The target is a Cro/CI family transcriptional regulator from Undibacterium.

Target sequence: MENLLDSKIIDKLGGTSAVAKIFDISPPSVSDWKKTGIPKARRMYLELKYPDLFSTTQPSDNCSLSPVVQ

Starting nanobody, numbered sequentially along the chain: DVQLVESGGGLVQAGGSLRLSCAASGFTFSNYFDYWGRQAPGKGREWVSGIIADTGRTAYASSVKGRFTISRDNAKNTLYLQMNNLKPEDTALYYCVKMKIDTSDEYSYGGAVDYWGQGTQVTVSS

Predicted starting complex, target first:
């Protein structure tokens, strides 16, 4: 179940309340994501902002990150 | 008073290129995630590419990686999508989104505020 991976990501970020603050949404909405998965656009933001949570040993998406260009 | 206006769409032959623009107004300093999505006729919305303004990091859907490039001009408050080697399957309404990211403890109370443009049509003929 891919929802377990997203649930673990939410927990690593500090739980539903912490993630709700990131996006300025209600905690129950984030709790629903543990069942349904993090919406694509919000997951892509988290992957870019917190790349260490999405190690190369967990290929969970078709998207790839670009390196930071200085 | 927040506006997103897309431009640069049109009709192009397969293999061609287009550059989409998304001009934003009413923003001065905001924590937003900028991204492009698209919706093909008879299909659901597809996330295409996004950029984090503060670090410049980018991500792409696998279907467009290597062909599309997202960029942002902070001085002009404008988001771009350079689309090269276009294919008929890229035909869609392309729209830009500013997804609100809030780093303060003061909630705006009860709602993510994502701002959406109306979209610009891209049609790729074979």
């Amino acid at each position: 179940m891919e929802n377990l991976l997203d649930s673990k990501i939410i927990d690593k970020l500090g739980g539903t309340s912490a993630v709700a603050k990131i996006f300025d949404i209600s905690p129950p909405s984030v709790s629903d994501w543990k069942k349904t998965g993090i919406p694509k656009a919000r997951r892509m933001y988290l992957e870019l902002k917190y790349p260490d949570l999405f190690s190369t040993t967990q290929p969970s998406d078709n998207c790839s990150l670009s390196p930071v260009v200085q | 008073d927040v506006q997103l206006v897309e431009s640069g769409g049109g009709l192009v032959q397969a293999g061609g290129s287009l550059r989409l623009s998304c001009a934003a107004s009413g923003f001065t300093f905001s924590n937003y995630f900028d991204y492009w999505g698209r919706q093909a006729p008879g299909k659901g919305r597809e996330w295409v590419s996004g950029i984090i303004a503060d670090t410049g990091r980018t991500a792409y859907a696998s279907s467009v990686k290597g062909r599309f490039t997202i960029s942002r001009d902070n001085a002009k408050n404008t988001l771009y999508l350079q689309m090269n080697n276009l294919k008929p399957e890229d035909t869609a309404l392309y729209y830009c989104v500013k997804m609100k990211i809030d780093t303060s403890d003061e909630y705006s109370y009860g709602g993510a505020v994502d701002y959406w443009g109306q979209g610009t049509q891209v049609t790729v003929s074979s």

All structures and binding effects here are computed predictions, not measurements.

The first mutant is I101->F + Y107->F + D114->W, all in the binder's CDR3. I101 rests on target F23 and Y45, Y107 lies against target A20, K21 and D24, and D114 forms a salt bridge with target R42. The calculation strongly disfavors the combination and cannot place it reliably on the target. Tryptophan cannot keep the salt bridge, and a ring at 101 may crowd the target's aromatics, though these effects cannot be separated.

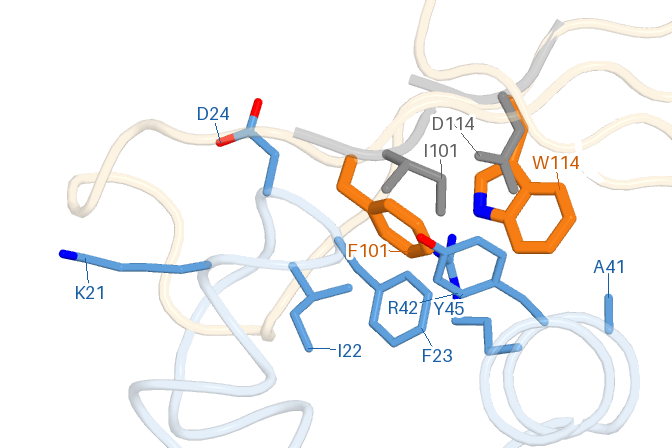
I101->F and D114->W, laid onto the earlier pose near target F23, R42 and Y45, with old side chains gray, new ones orange and target residues blue. In every panel, a dashed line is a polar contact in that particular model; the text goes by what most predictions agree on, which may be fewer bonds.

Y107->N + G111->K replaces the tyrosine on target A20, K21 and D24, along with a CDR3 glycine that grazes D24. It ranks worse. N107 finds no lasting contact, and K111 only brushes target I25. Binder K100 gains a backbone hydrogen bond to target R42 but loses its salt bridge to D24, while binder M99 leaves target F23 and binder D102 loses its backbone bond to target I22. The cost appears to spread along the loop.

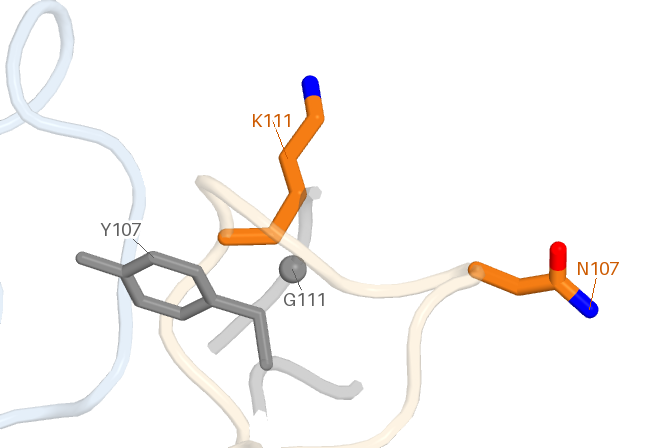
Y107->N and G111->K, with the old binder laid onto the new pose and no target residue close enough to draw.

In I101->Y + Y107->R, the isoleucine on target F23 and Y45 becomes aromatic, and the tyrosine beside target K21 and D24 becomes positively charged. Predicted affinity decreases, and no dependable pose emerges. Extra bulk at 101 is again a suspect, as is an arginine so close to the target's lysine.

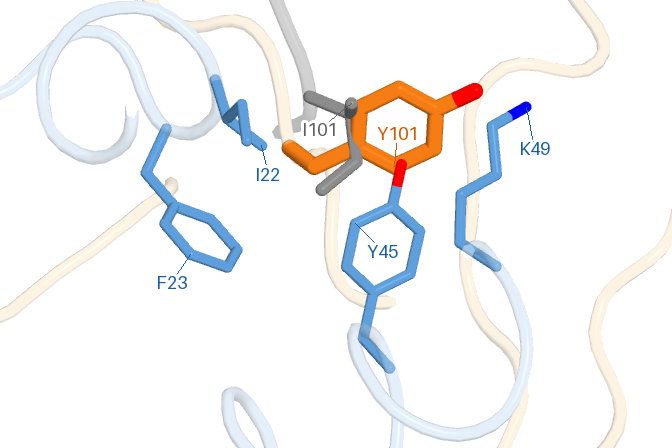
I101->Y among target I22, F23, Y45 and K49.

Y107->N + G111->M revisits the tyrosine on target A20, K21 and D24 and the glycine at the edge of D24. This is computed to be unfavorable. N107 again makes no stable contact, M111 skims target D24 and I25, and binder S108 loses its backbone hydrogen bond to D24. Asparagine at 107 has now fared poorly with two different partners, which suggests that it suits this loop less well than a ring does.

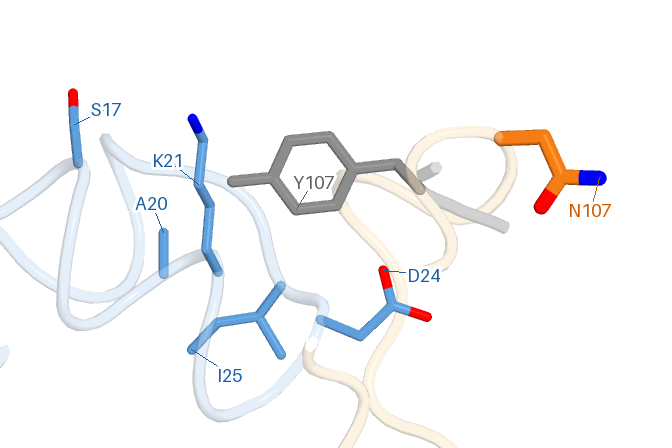
Y107->N beside target A20, K21, D24 and I25.

I52->V + R57->N moves to the binder's CDR2. I52 sits against target Y45, L48 and K49, while R57 hydrogen-bonds to the backbone of target L48 and leans on P51. The mutant ranks worse. V52 keeps Y45 and L48 but no longer reaches K49, N57 hardly meets L48, and binder S108 loses its backbone bond to target D24. Both replacements are shorter, so they probably cover this end of the target helix less well.

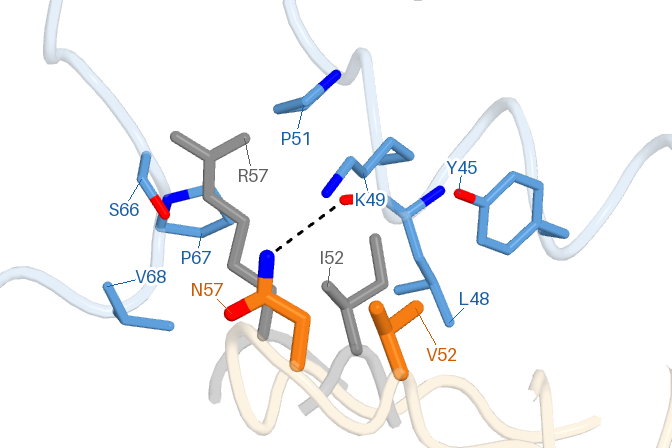
I52->V and R57->N near target Y45, L48, K49 and P51.

A59->K + M99->E puts charges in place of a CDR2 alanine on target L48 and a CDR3 methionine nestled among target F23, A41, R42 and Y45. Predicted affinity decreases sharply, with no trustworthy binding geometry. Glutamate might look like a partner for R42, but both sites are largely nonpolar, and stripping water from a charge there is likely to be expensive.

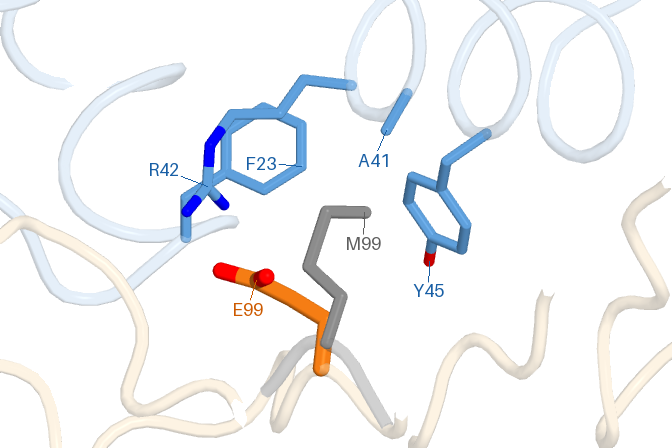
M99->E laid onto the earlier pose, among target F23, A41, R42 and Y45.

A59->G + G111->A removes the methyl group that touches target L48 and adds one at the glycine bordering target D24. The ranking is essentially unchanged, and the starting design remains the running best. G59 only grazes L48, A111 has no persistent contact, and binder Y107 slips off target K21. Unless the two effects cancel, neither methyl matters much.

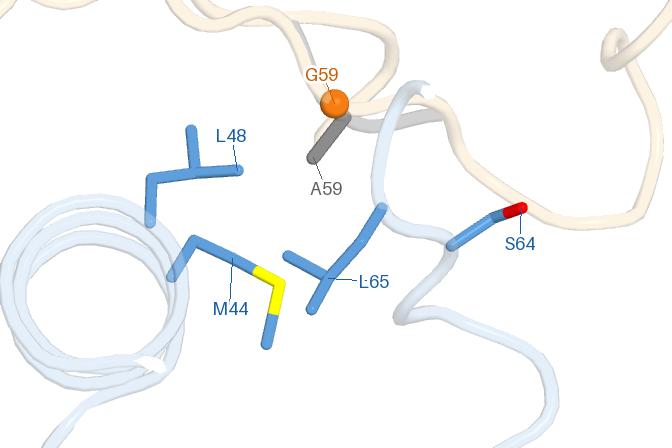
A59->G near target M44, L48, S64 and L65.

R57->Y + A59->L enlarges the alanine on target L48 and replaces the arginine that bonds to the L48 backbone and touches P51. It is computed to be highly unfavorable, and its placement is uncertain. Tyrosine is unlikely to reproduce the arginine's hydrogen bond, and leucine may be too big for the space at 59.

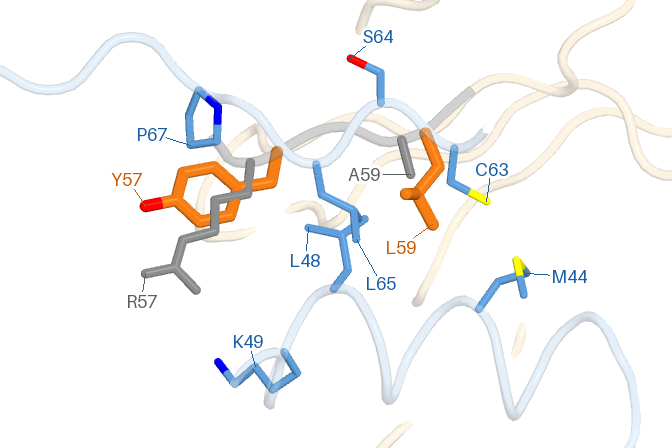
R57->Y and A59->L near target M44, L48, K49 and L65.

Next is D102->N + G111->L. Binder D102 makes a backbone-to-backbone hydrogen bond with target I22 but presses against the like-charged target D24, which G111 just touches. Predicted affinity increases, and this becomes the running best. N102 keeps the backbone bond, packs against I22 and adds a hydrogen bond to the backbone of target K21. L111 stays peripheral, and binder K100 gives up its salt bridge to D24. The likeliest explanation is that the amide removes repulsion while supplying a hydrogen-bond donor, although it is not tested alone.

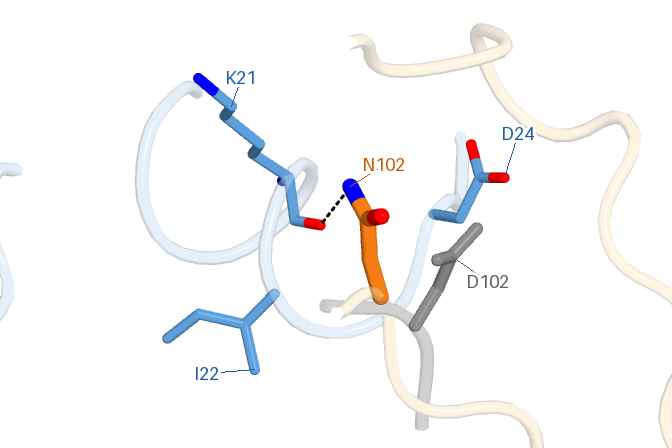
D102->N beside target K21, I22 and D24.

On that background comes A53->P + D105->G + A112->G. Binder A53 in CDR2 and D105 in CDR3 have no regular contact with the target, while A112 now lies against target D24. The calculation favors this mutant, so all three substitutions are carried forward. G112 hydrogen-bonds through its backbone to both the backbone and side chain of D24. P53 brushes target Y45, G105 stays clear, and binder I52 loses touch with target K49. Glycine may let the loop settle closer around D24, but a stiffer CDR2 or the loss of a negative charge could also contribute.

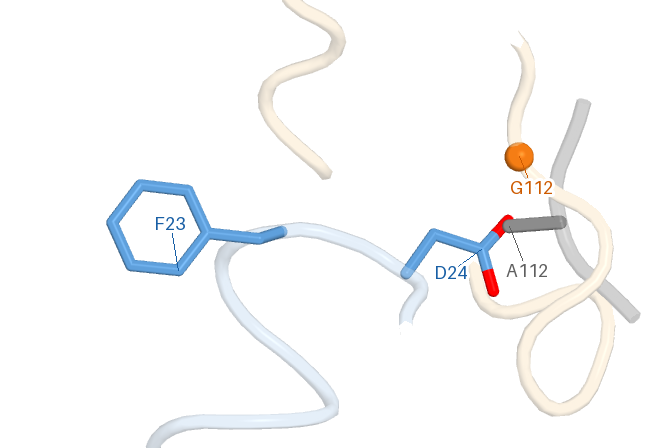
A112->G next to target F23 and D24.

I52->Y + I101->M changes both isoleucines that flank target Y45, with I52 also touching L48 and I101 also touching F23. It ranks far worse than the running best and yields no convincing complex. A plausible reading is that these sites need a particular shape, which a bulky ring and a flexible, unbranched chain fail to supply.

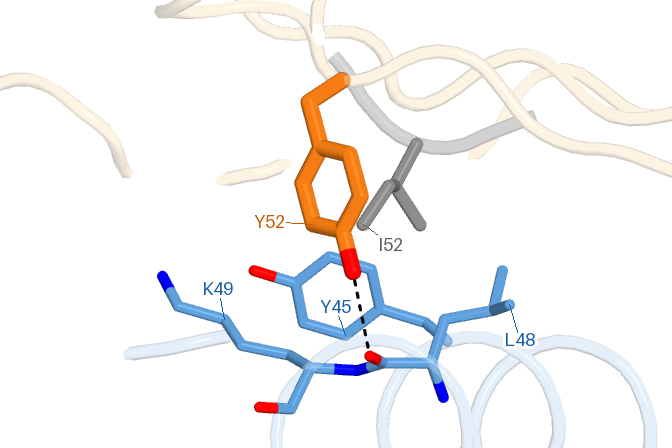
I52->Y near target Y45, L48 and K49.

F33->L + N102->Q + Y107->F involves CDR1 as well as CDR3. Binder F33 spans target M44, Y45 and L48, and N102 bonds to the backbones of target K21 and I22. Y107 touches target K21 and D24 and now hydrogen-bonds to the backbone of I25. The result is a large decrease in predicted affinity. The pose shifts, with L33 reaching only M44, Q102 losing the K21 hydrogen bond and F107 touching only K21. Binder A59 picks up target M44, but M99 leaves target Y45 and G110 loses its bond to D24. The smaller side chain at 33 and the longer amide at 102 are both plausible causes.

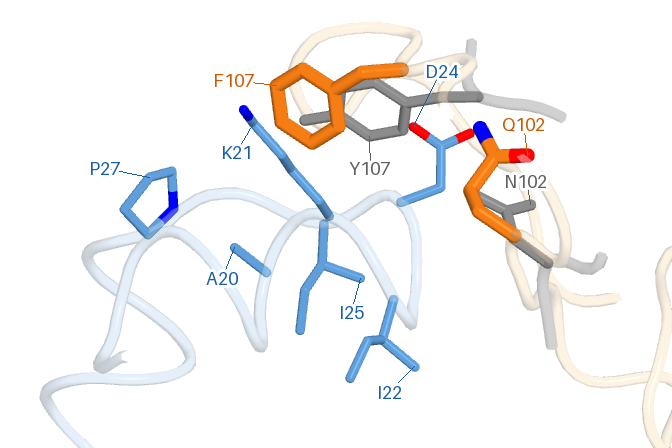
N102->Q and Y107->F near target K21, I22, D24 and I25.

Y109->N + L111->K alters two CDR3 residues around target D24. Y109 bonds to it through the backbone, and L111 makes only glancing contact. Predicted affinity stays about level, and the running best is retained. Both new residues merely brush D24, and the lysine forms no salt bridge. These side chains seem to matter little, so a nearby opposite charge does not guarantee a gain.

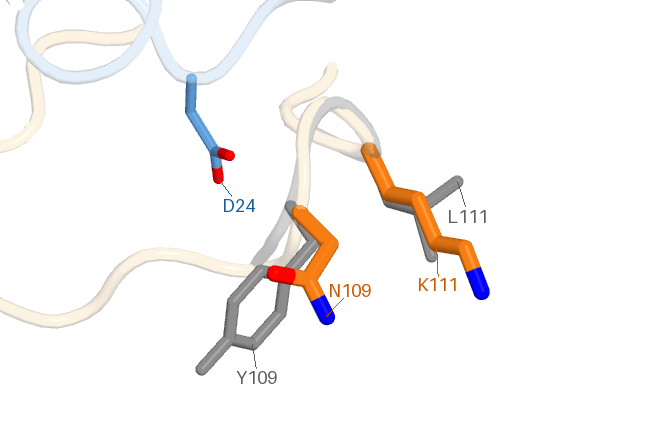
Y109->N and L111->K beside target D24.

A59->V + I101->L makes conservative changes to the alanine on target L48 and the isoleucine on target F23 and Y45. The calculation disfavors it. V59 touches target M44 as well as L48, and L101 keeps both aromatic partners, but the pose moves. The contacts alone do not explain the decline, though the altered branching may nudge the binder out of its preferred seat.

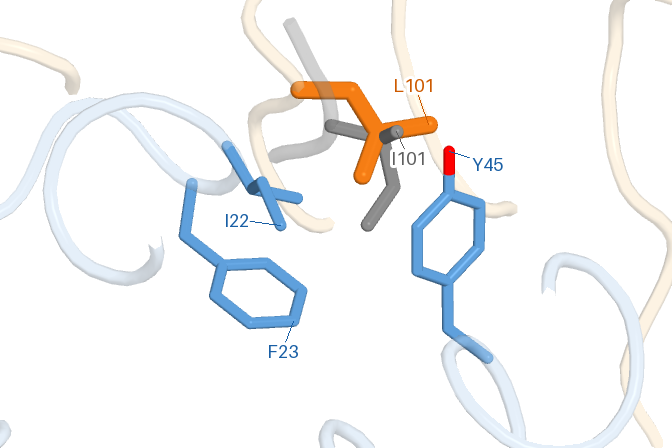
I101->L against target I22, F23 and Y45.

T55->D + Y107->F pairs a CDR2 threonine that has no consistent target contact with the tyrosine that touches target K21 and D24 and bonds to the I25 backbone. It ranks better and becomes the running best. Neither new side chain holds a steady contact. Instead, binder S108 trades its backbone bond to target D24 for packing on K21, and binder L111 gains a backbone-to-backbone bond with D24. CDR3 may be settling differently, or D55 may feel a distant attraction to target K49, but the cause is unclear. Y107->F also appeared in two strongly disfavored mutants, which shows how little a combination reveals about any one substitution.

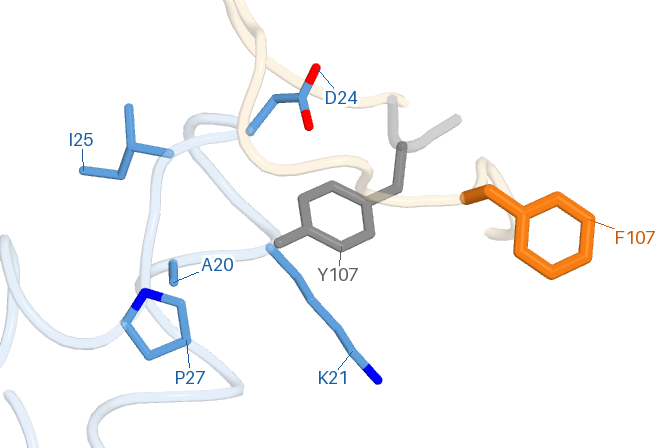
Y107->F near target A20, K21, D24 and I25.

A59->V + I101->L + S108->R again changes the residues on target L48 and on F23 and Y45, and adds the serine that touches target K21 and hydrogen-bonds to D24. This is computed to be very unfavorable. V59 and L101 make the same contacts as in their earlier pairing, the pose shifts again, and R108 scarcely reaches D24. Binder F107 and Y109 pick up target K21 and P27, respectively, but binder F33 leaves target L48, and G110 and L111 lose their bonds to D24. Arginine may disturb a turn that serine fits, compounding the effect of the other two substitutions.

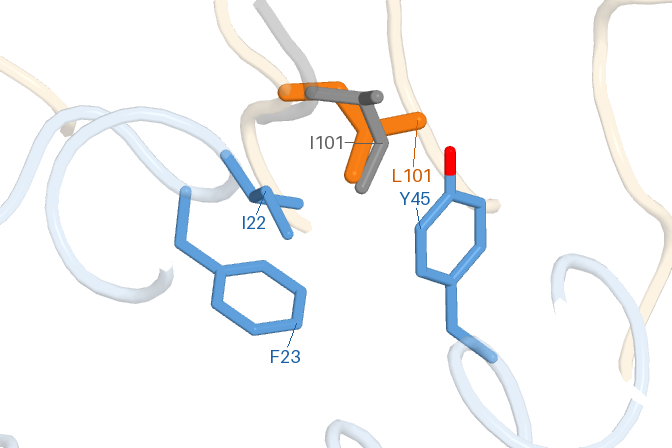
I101->L alongside target I22, F23 and Y45.

S108->R + Y109->L + D114->E changes two binder residues that hydrogen-bond to target D24 and the aspartate paired with target R42. Predicted affinity decreases. E114 keeps the salt bridge, R108 and L109 bond to D24 through their backbones, and binder F107 touches target K21. However, the serine's side-chain bond is gone, as is the bond from the binder's G112 backbone to the D24 side chain. Once again arginine forms no salt bridge, suggesting that D24 is better served by a small, well-placed donor.

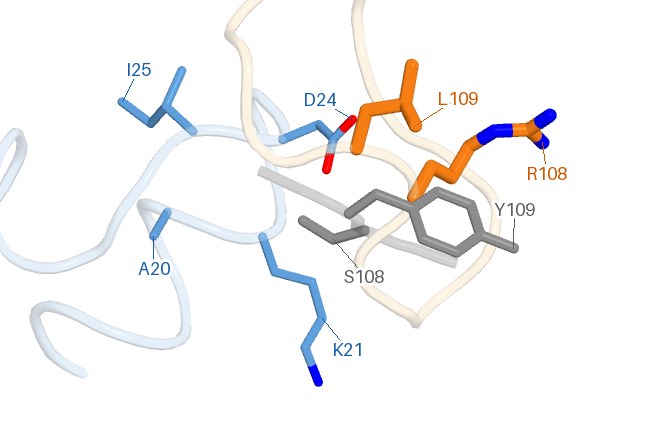
S108->R and Y109->L near target A20, K21, D24 and I25.

F33->P + T58->V replaces the ring across target M44, Y45 and L48, and a CDR2 threonine whose backbone now pairs with target S66. It ranks much worse. P33 touches only Y45, and V58 loses the backbone pairing, just skimming target L48 and S64. Binder A59, N102 and S108 lose packing on target L48, D24 and K21, respectively, despite new contacts from binder K100 and S108 to D24. As with leucine at 33, reduced coverage of the helix is a likely cost, though T58->V may share responsibility.

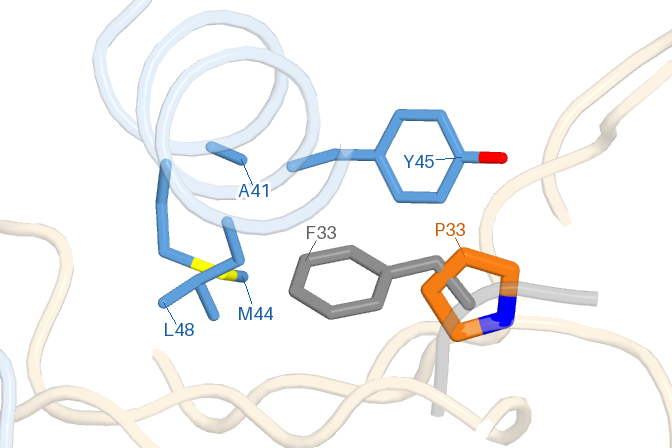
F33->P facing target A41, M44, Y45 and L48.

The overall best carries A53->P + T55->D + D102->N + D105->G + Y107->F + G111->L + A112->G. It ranks far better than the starting design, and its interface is predicted with confidence.

Final sequence: DVQLVESGGGLVQAGGSLRLSCAASGFTFSNYFDYWGRQAPGKGREWVSGIIPDDGRTAYASSVKGRFTISRDNAKNTLYLQMNNLKPEDTALYYCVKMKINTSGEFSYGLGVDYWGQGTQVTVSS

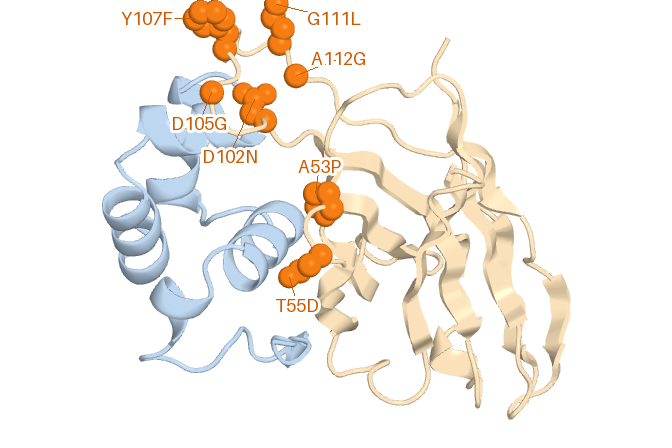
The whole final complex, with the target pale blue, the binder pale orange and side chains that differ from the start as orange spheres.

The predictions favor a closely fitted nonpolar surface over target F23, A41, M44, Y45 and L48. On the binder, that means an aromatic ring at F33, branched side chains at I52 and I101, methionine at 99 and a small residue at 59, supported by Y35 and W47. Around this core, the favored design pairs binder D54 with target K49, D114 with target R42, and R57 with the target L48 backbone. Binder T58 and Y60, whose backbones bond to target S66 and S64, extend the interface.

At target K21, I22 and D24, the predictions favor neutral hydrogen-bond donors: asparagine at binder 102, serine at 108, and the backbone of residues 109 to 112, ending in glycine. The side chains at 109 and 111 look tolerant, while 107 does best with a ring even without steady contact. With the caveat that every substitution was tested in combination, the calculations argue against charges in the nonpolar core, extra bulk at 52, 59 or 101, smaller residues at 33, an acid at 102 facing target D24, and arginine in place of the serine at 108.